# A nanobody interface on a Streptomyces anti-sigma factor antagonist

The target is an anti-sigma factor antagonist from Streptomyces, or possibly one domain of it. Its binding site is largely helical, and the binder is a 114-residue nanobody (VHH).

Target sequence: MDASDHDSEGGLSVLGVQFHRPNAYILTVRGVTGPGSSDVLDHAFTRATAVAQPVIVDLGALEFGDATLLGHLLGAYQSHRAVLVGPLSASFSRRLAVTGAASVFTVHATLTQALNGITLPPGADT

Starting nanobody: QVQLVESGGGLVQAGGSLRLSCAASGSISSFRFTGWYRQAPGKQRELVAAIFKKGNLLYADSVKGRFTLSRDNAKNTVYLQMNSLKPEDTAVYYCNVIDGSFYWGQGTQVTVSS

One side of the site runs from target Ala67 to Gln78, mixing leucines and glycines with polar side chains, with the acidic Asp42 nearby. The other side spans Ala97 to Val104. The nanobody approaches with all three of its CDR loops and several framework residues. Numbering is sequential along each chain and follows no antibody scheme.

All structures and binding outcomes here are computed predictions, and none is an experimental measurement. Each design carries one new binder mutation and is compared with the reference, the best design up to that point, which is initially the starting nanobody.

## CDR1 and CDR2 along the Gly71–Gln78 helix

The first design carries p.Asn56Arg in CDR2, where the asparagine lies against target Gln78 and hydrogen-bonds to it. The variant is predicted to associate with the target less readily than the reference. It has no reliable modelled pose, but a short amide may suit this close pairing better than a long, charged side chain.

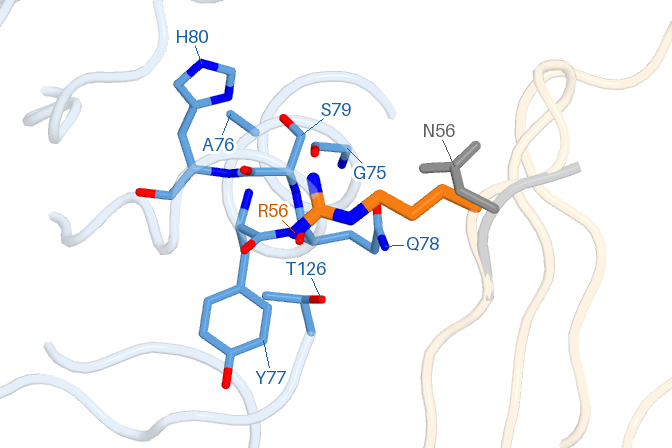
The p.Asn56Arg variant laid onto the earlier design's pose, with the old side chain gray, the new one orange, and target residues including Tyr77, Gln78 and Ser79 blue. In every panel, a dashed line is a polar contact in that particular model; some don't hold up in repeat predictions, and the text doesn't count them.

In CDR1, p.Arg32Tyr replaces an arginine that forms a salt bridge with target Asp42, hydrogen-bonds to His72 and rests on Gly71. Relative to the reference, the mutation makes the predicted interaction weaker. The binder's position becomes uncertain, plausibly because a neutral tyrosine cannot complement the charge of Asp42.

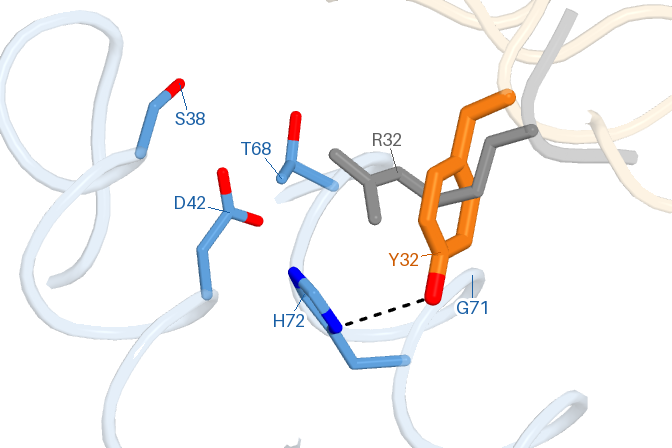
Close-up of p.Arg32Tyr with target Asp42, Gly71 and His72.

Phe52 of CDR2 covers target Leu74, Gly75 and Gln78. Where p.Phe52Ile is made, the computed affinity slips, and no clear binding mode emerges. A glycine leaves a flat patch on a helix, which an aromatic ring probably covers better than a branched aliphatic group.

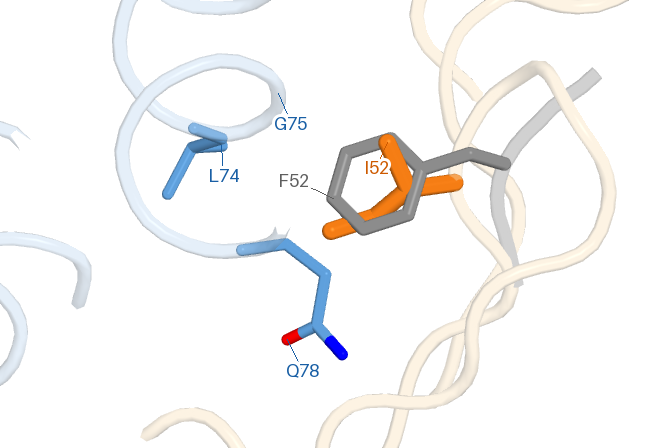
Close-up of p.Phe52Ile with target Leu74, Gly75 and Gln78.

## The Thr99 and Gln78 flanks

The mutation p.Phe102Val lies in CDR3, where the ring touches target Ala67, Leu70, Arg95 and Thr99. Given this change, the binder is predicted to bind worse, and it cannot be placed with confidence. Valine may simply be too short to reach into this part of the site.

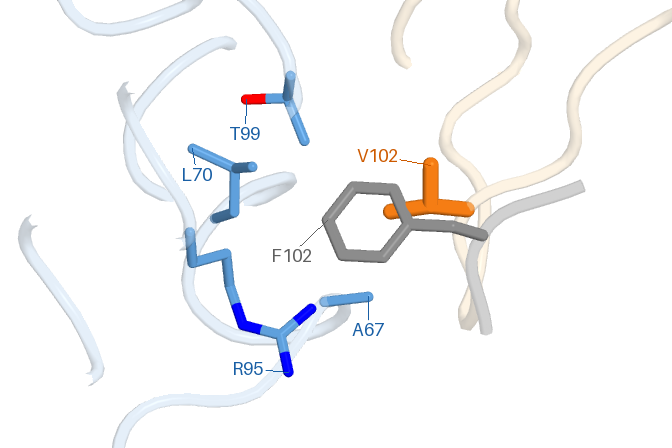
Close-up of p.Phe102Val with target Ala67, Leu70, Arg95 and Thr99.

On the CDR2 flank, p.Leu58Pro alters a leucine that nestles against target Tyr77 and Gln78. In the model, this variant associates less readily than the reference and finds no dependable pose. Proline offers less nonpolar reach and constrains the backbone, possibly disturbing the hydrogen bond from neighbouring Leu57 to the target.

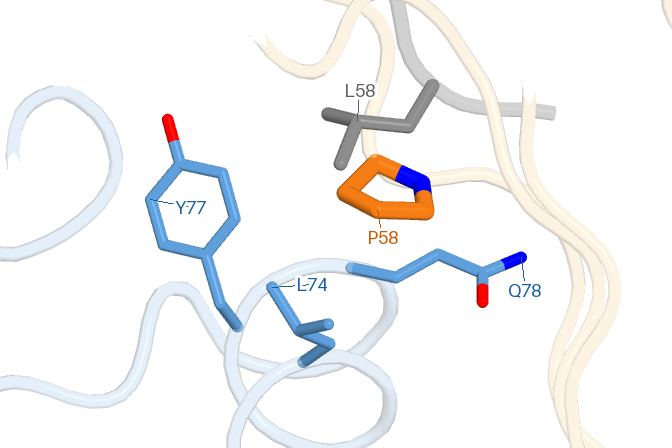
Close-up of p.Leu58Pro with target Leu74, Tyr77 and Gln78.

With p.Leu58Arg, the same contact with target Tyr77 and Gln78 is handed to a long, basic side chain. The modelled interaction is weaker than that of the reference, and the arrangement of the complex is unresolved. Arginine is probably a poor substitute for compact nonpolar packing, and its charge may be unwelcome where binder Lys64 already sits close to target Arg81.

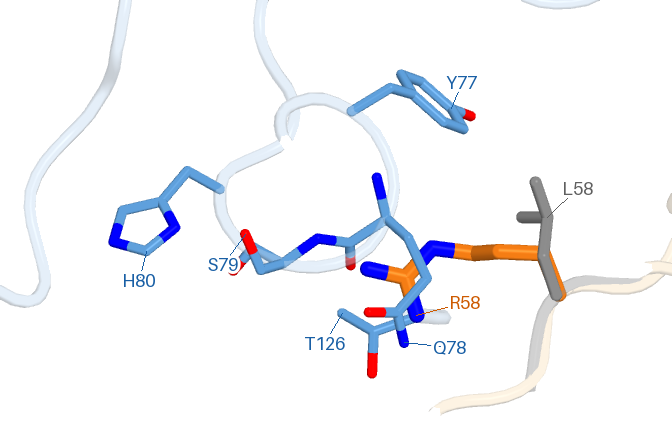
The p.Leu58Arg variant laid onto the earlier design's pose, with target Tyr77, Gln78 and His80.

The mutation p.Phe52His puts an imidazole in place of the phenyl ring over target Leu74, Gly75 and Gln78. Predicted affinity falls, and the model settles on no trustworthy complex. Since isoleucine is nonpolar and histidine is flat, and neither matches phenylalanine, the patch appears to need both properties together.

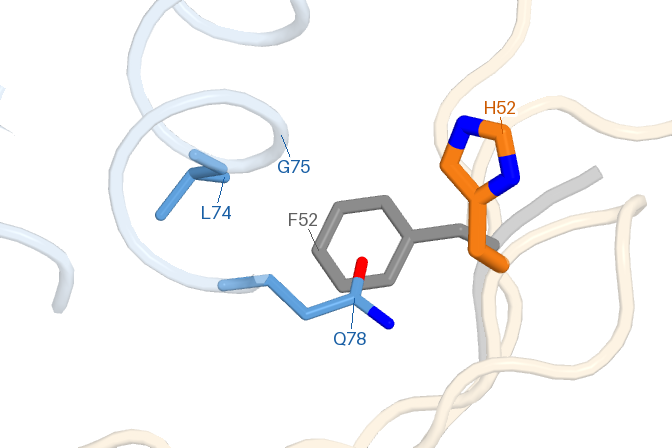
Close-up of p.Phe52His with target Leu74, Gly75 and Gln78.

Leu57 of CDR2 hydrogen-bonds to target Gln78 through its backbone, and p.Leu57Val shortens its side chain. So altered, the binder is predicted to bind worse, and its pose is doubtful. The contacts do not explain this, as valine has the same backbone groups. Branching at the β-carbon might shift the local conformation.

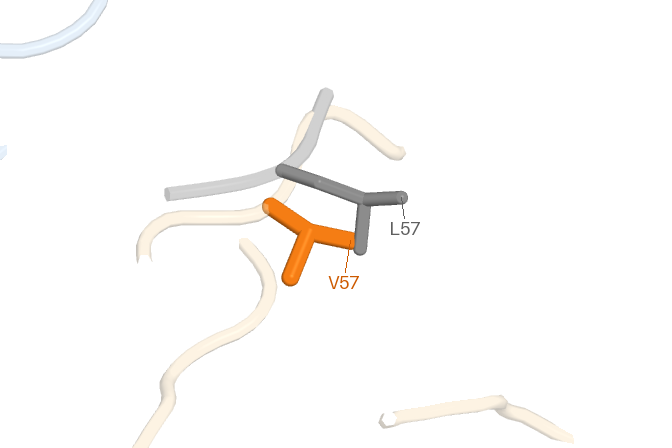
Close-up of p.Leu57Val, with no target residue near enough to be drawn.

## CDR3 beside Ala67

Ser101 of CDR3 only grazes target Ala67, and p.Ser101Trp greatly enlarges it. The target is predicted to associate less readily with this variant than with the reference, which is still the starting nanobody. No convincing pose is found. The indole may crowd the edge of the interface or change the shape of the loop.

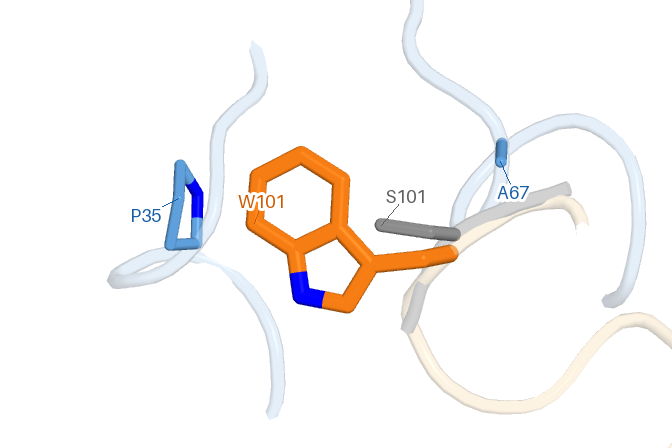
Close-up of p.Ser101Trp with target Pro35 and Ala67.

The mutation p.Phe102Met exchanges the ring that meets target Ala67, Leu70, Arg95 and Thr99 for a flexible thioether. Relative to the reference, it makes the predicted interaction far stronger. Methionine keeps only the contacts with Ala67 and Thr99, but binder Arg45 now leans on target Thr99, and the backbone of binder Gly100 hydrogen-bonds to target Thr68. A slender chain, longer than valine and more pliable than phenylalanine, may let the surrounding residues seat more closely. This design becomes the reference.

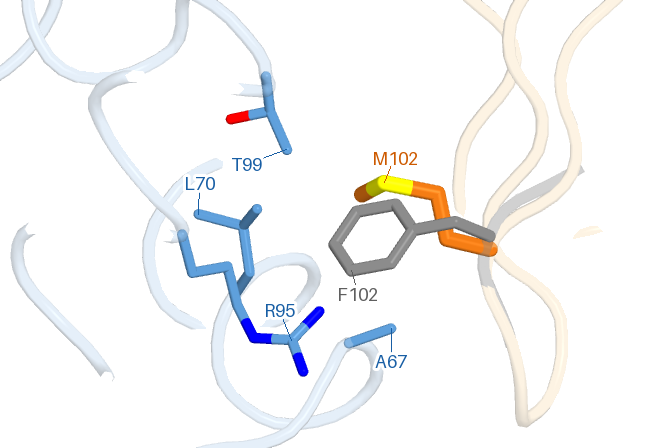
Close-up of p.Phe102Met with target Ala67, Leu70, Arg95 and Thr99.

## The face from Ala67 to Gln78

On the Met102 background, p.Leu58Phe places an aromatic ring where leucine meets target Tyr77 and Gln78. The computed affinity drops steeply, and the binder has no well-defined position. Although the side chain stays nonpolar, a rigid ring may be too bulky or the wrong shape for the space.

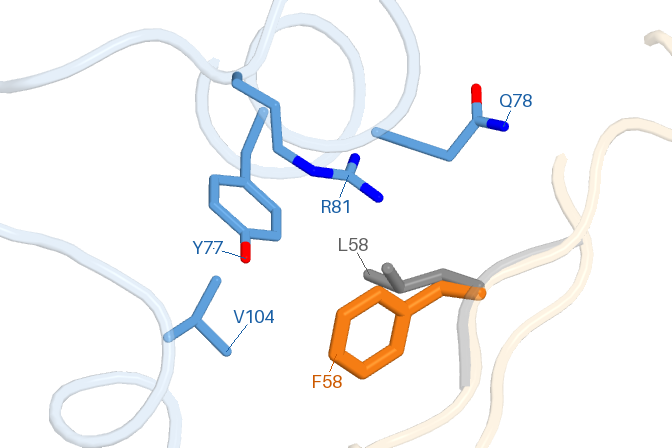
The p.Leu58Phe variant laid onto the earlier design's pose, with target Tyr77, Gln78, Arg81 and Val104.

The mutation p.Leu57Ile swaps in an isomer at the residue whose backbone bonds to target Gln78. With it, the binder is expected to bind far worse. That hydrogen bond survives, and binder Leu47 even adds a backbone-to-backbone bond with target Gly100, so the contacts do not account for the loss. Isoleucine shares β-branching with valine, which suggests a conformational cost common to both.

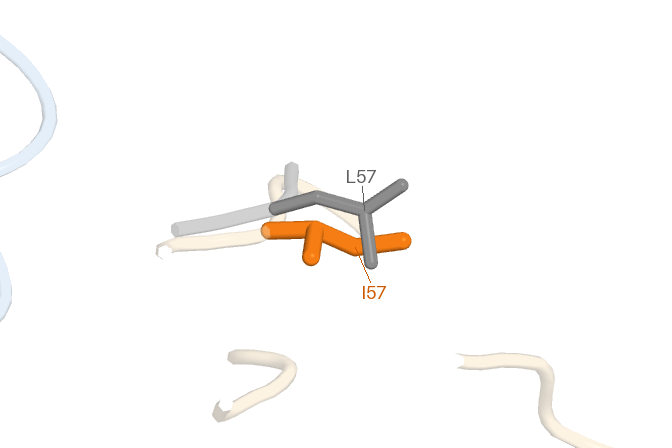
Close-up of p.Leu57Ile, with no target residue within drawing range.

In the reference, Ile98 of CDR3 sits against target Ala67 and Gly71, and p.Ile98Leu moves its branch point outward. The variant is predicted to associate far less readily, and no credible pose is obtained. Size and hydrophobicity hardly change, so the likely cause is shape, either against these small target residues or within the loop itself.

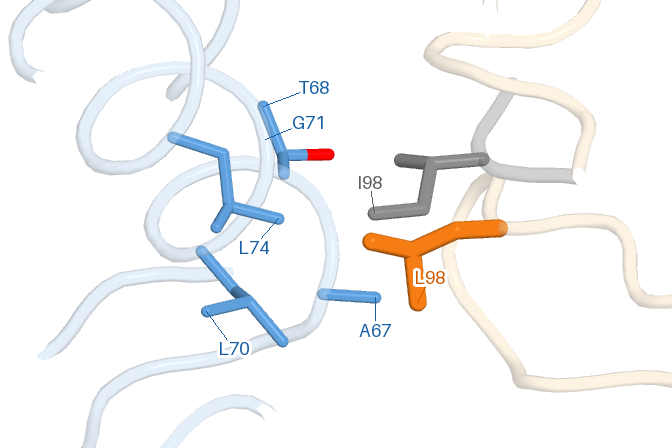
Close-up of p.Ile98Leu with target Ala67, Leu70 and Gly71.

The mutation p.Gly100Trp adds a large side chain to the CDR3 glycine whose backbone hydrogen-bonds to target Thr68. Compared with the reference, the modelled interaction is much weaker and its geometry uncertain. Glycine probably permits a close approach or a backbone turn that tryptophan cannot reproduce.

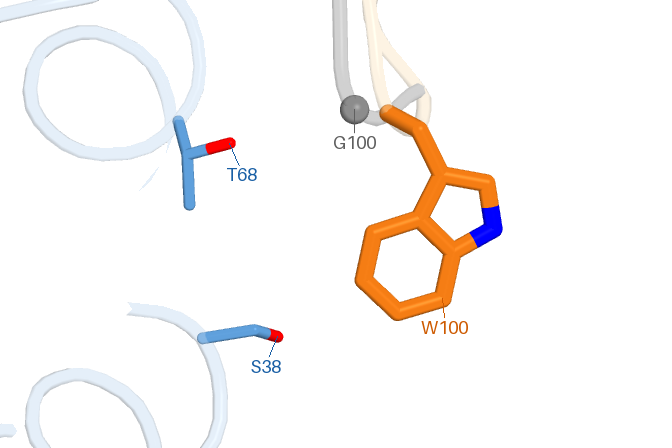
Close-up of p.Gly100Trp with target Ser38 and Thr68.

Phe33 of CDR1 contacts target Leu74. Where p.Phe33Ile is made, the predicted affinity climbs sharply. Isoleucine touches both Gly71 and Leu74, and binder Leu47 gains a hydrogen bond, involving backbone, with target Ser103. Meanwhile, binder Arg32 loses its bond to target His72, and Met102 parts from target Ala67. The more compact side chain seems to fit the helix better and allow the binder to shift slightly. The mutation is carried forward with Met102 as the new reference.

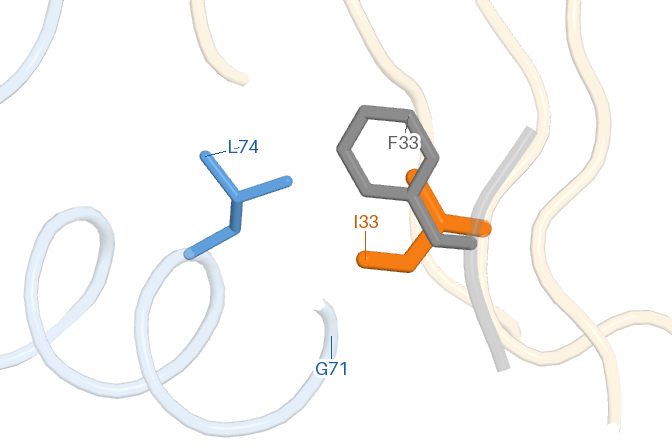
Close-up of p.Phe33Ile with target Gly71 and Leu74.

The mutation p.Leu58Tyr brings a phenol to the leucine's place against target Tyr77 and Gln78. Given this change, the binder is predicted to bind far worse, and the model cannot position it reliably. The hydroxyl does not appear to offset the ring's bulk. Taken with proline, arginine and phenylalanine, the result points to a space suited to a medium-sized aliphatic side chain.

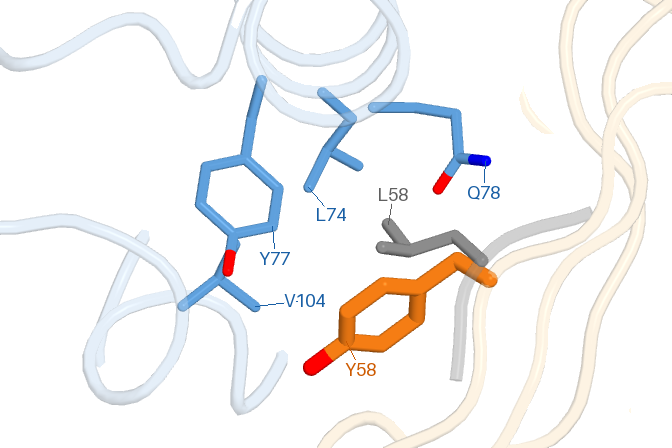
Close-up of p.Leu58Tyr with target Leu74, Tyr77, Gln78 and Val104.

## The interface as a whole

The best design overall is p.Phe33Ile/p.Phe102Met. It is predicted to bind far better than the starting nanobody, and its interface is modelled with confidence.

Final nanobody: QVQLVESGGGLVQAGGSLRLSCAASGSISSFRITGWYRQAPGKQRELVAAIFKKGNLLYADSVKGRFTLSRDNAKNTVYLQMNSLKPEDTAVYYCNVIDGSMYWGQGTQVTVSS

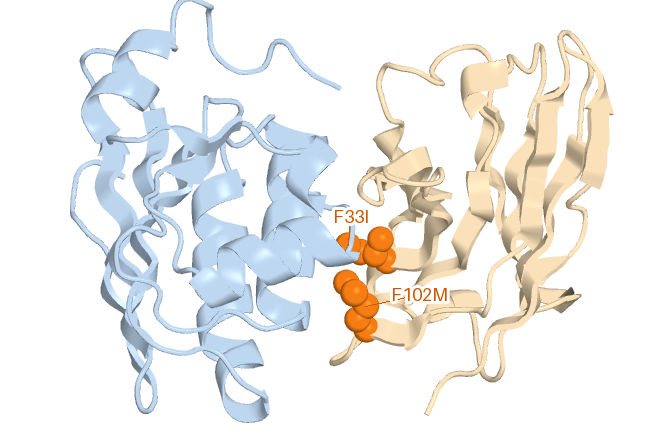
The whole final complex, with the target pale blue, the binder pale orange and the side chains changed by p.Phe33Ile/p.Phe102Met as orange spheres.

Along the target's Gly71–Gln78 helix, the predictions favor closely fitted nonpolar side chains: binder Ile33 on Gly71 and Leu74, Ile98 on Gly71, a flat Phe52 over Leu74 and Gly75, and Leu58 against Tyr77 and Gln78. At target Thr99 they favor a long, flexible Met102. Binder framework residues Tyr37, Arg45 and Trp104 also meet Thr99, and Leu47 meets target Ser103 and Val104, although none of these is tested by mutation.

Around this core, the predictions favor a positive charge at binder position 32 for target Asp42, and a short amide at 56 with leucine at 57 for hydrogen bonding to target Gln78. Near target Ala67 and Thr68, they favor keeping binder Gly100 and Ser101 small.

The changes they disfavor are tryptophan at binder positions 100 and 101, arginine at 56, β-branching at 57, and proline, arginine or an aromatic ring at 58. They also argue against tyrosine at 32, isoleucine or histidine at 52, leucine at 98 and valine at 102. In these models, a side chain's shape matters more than added bulk, and even an exchange between leucine and isoleucine can be costly.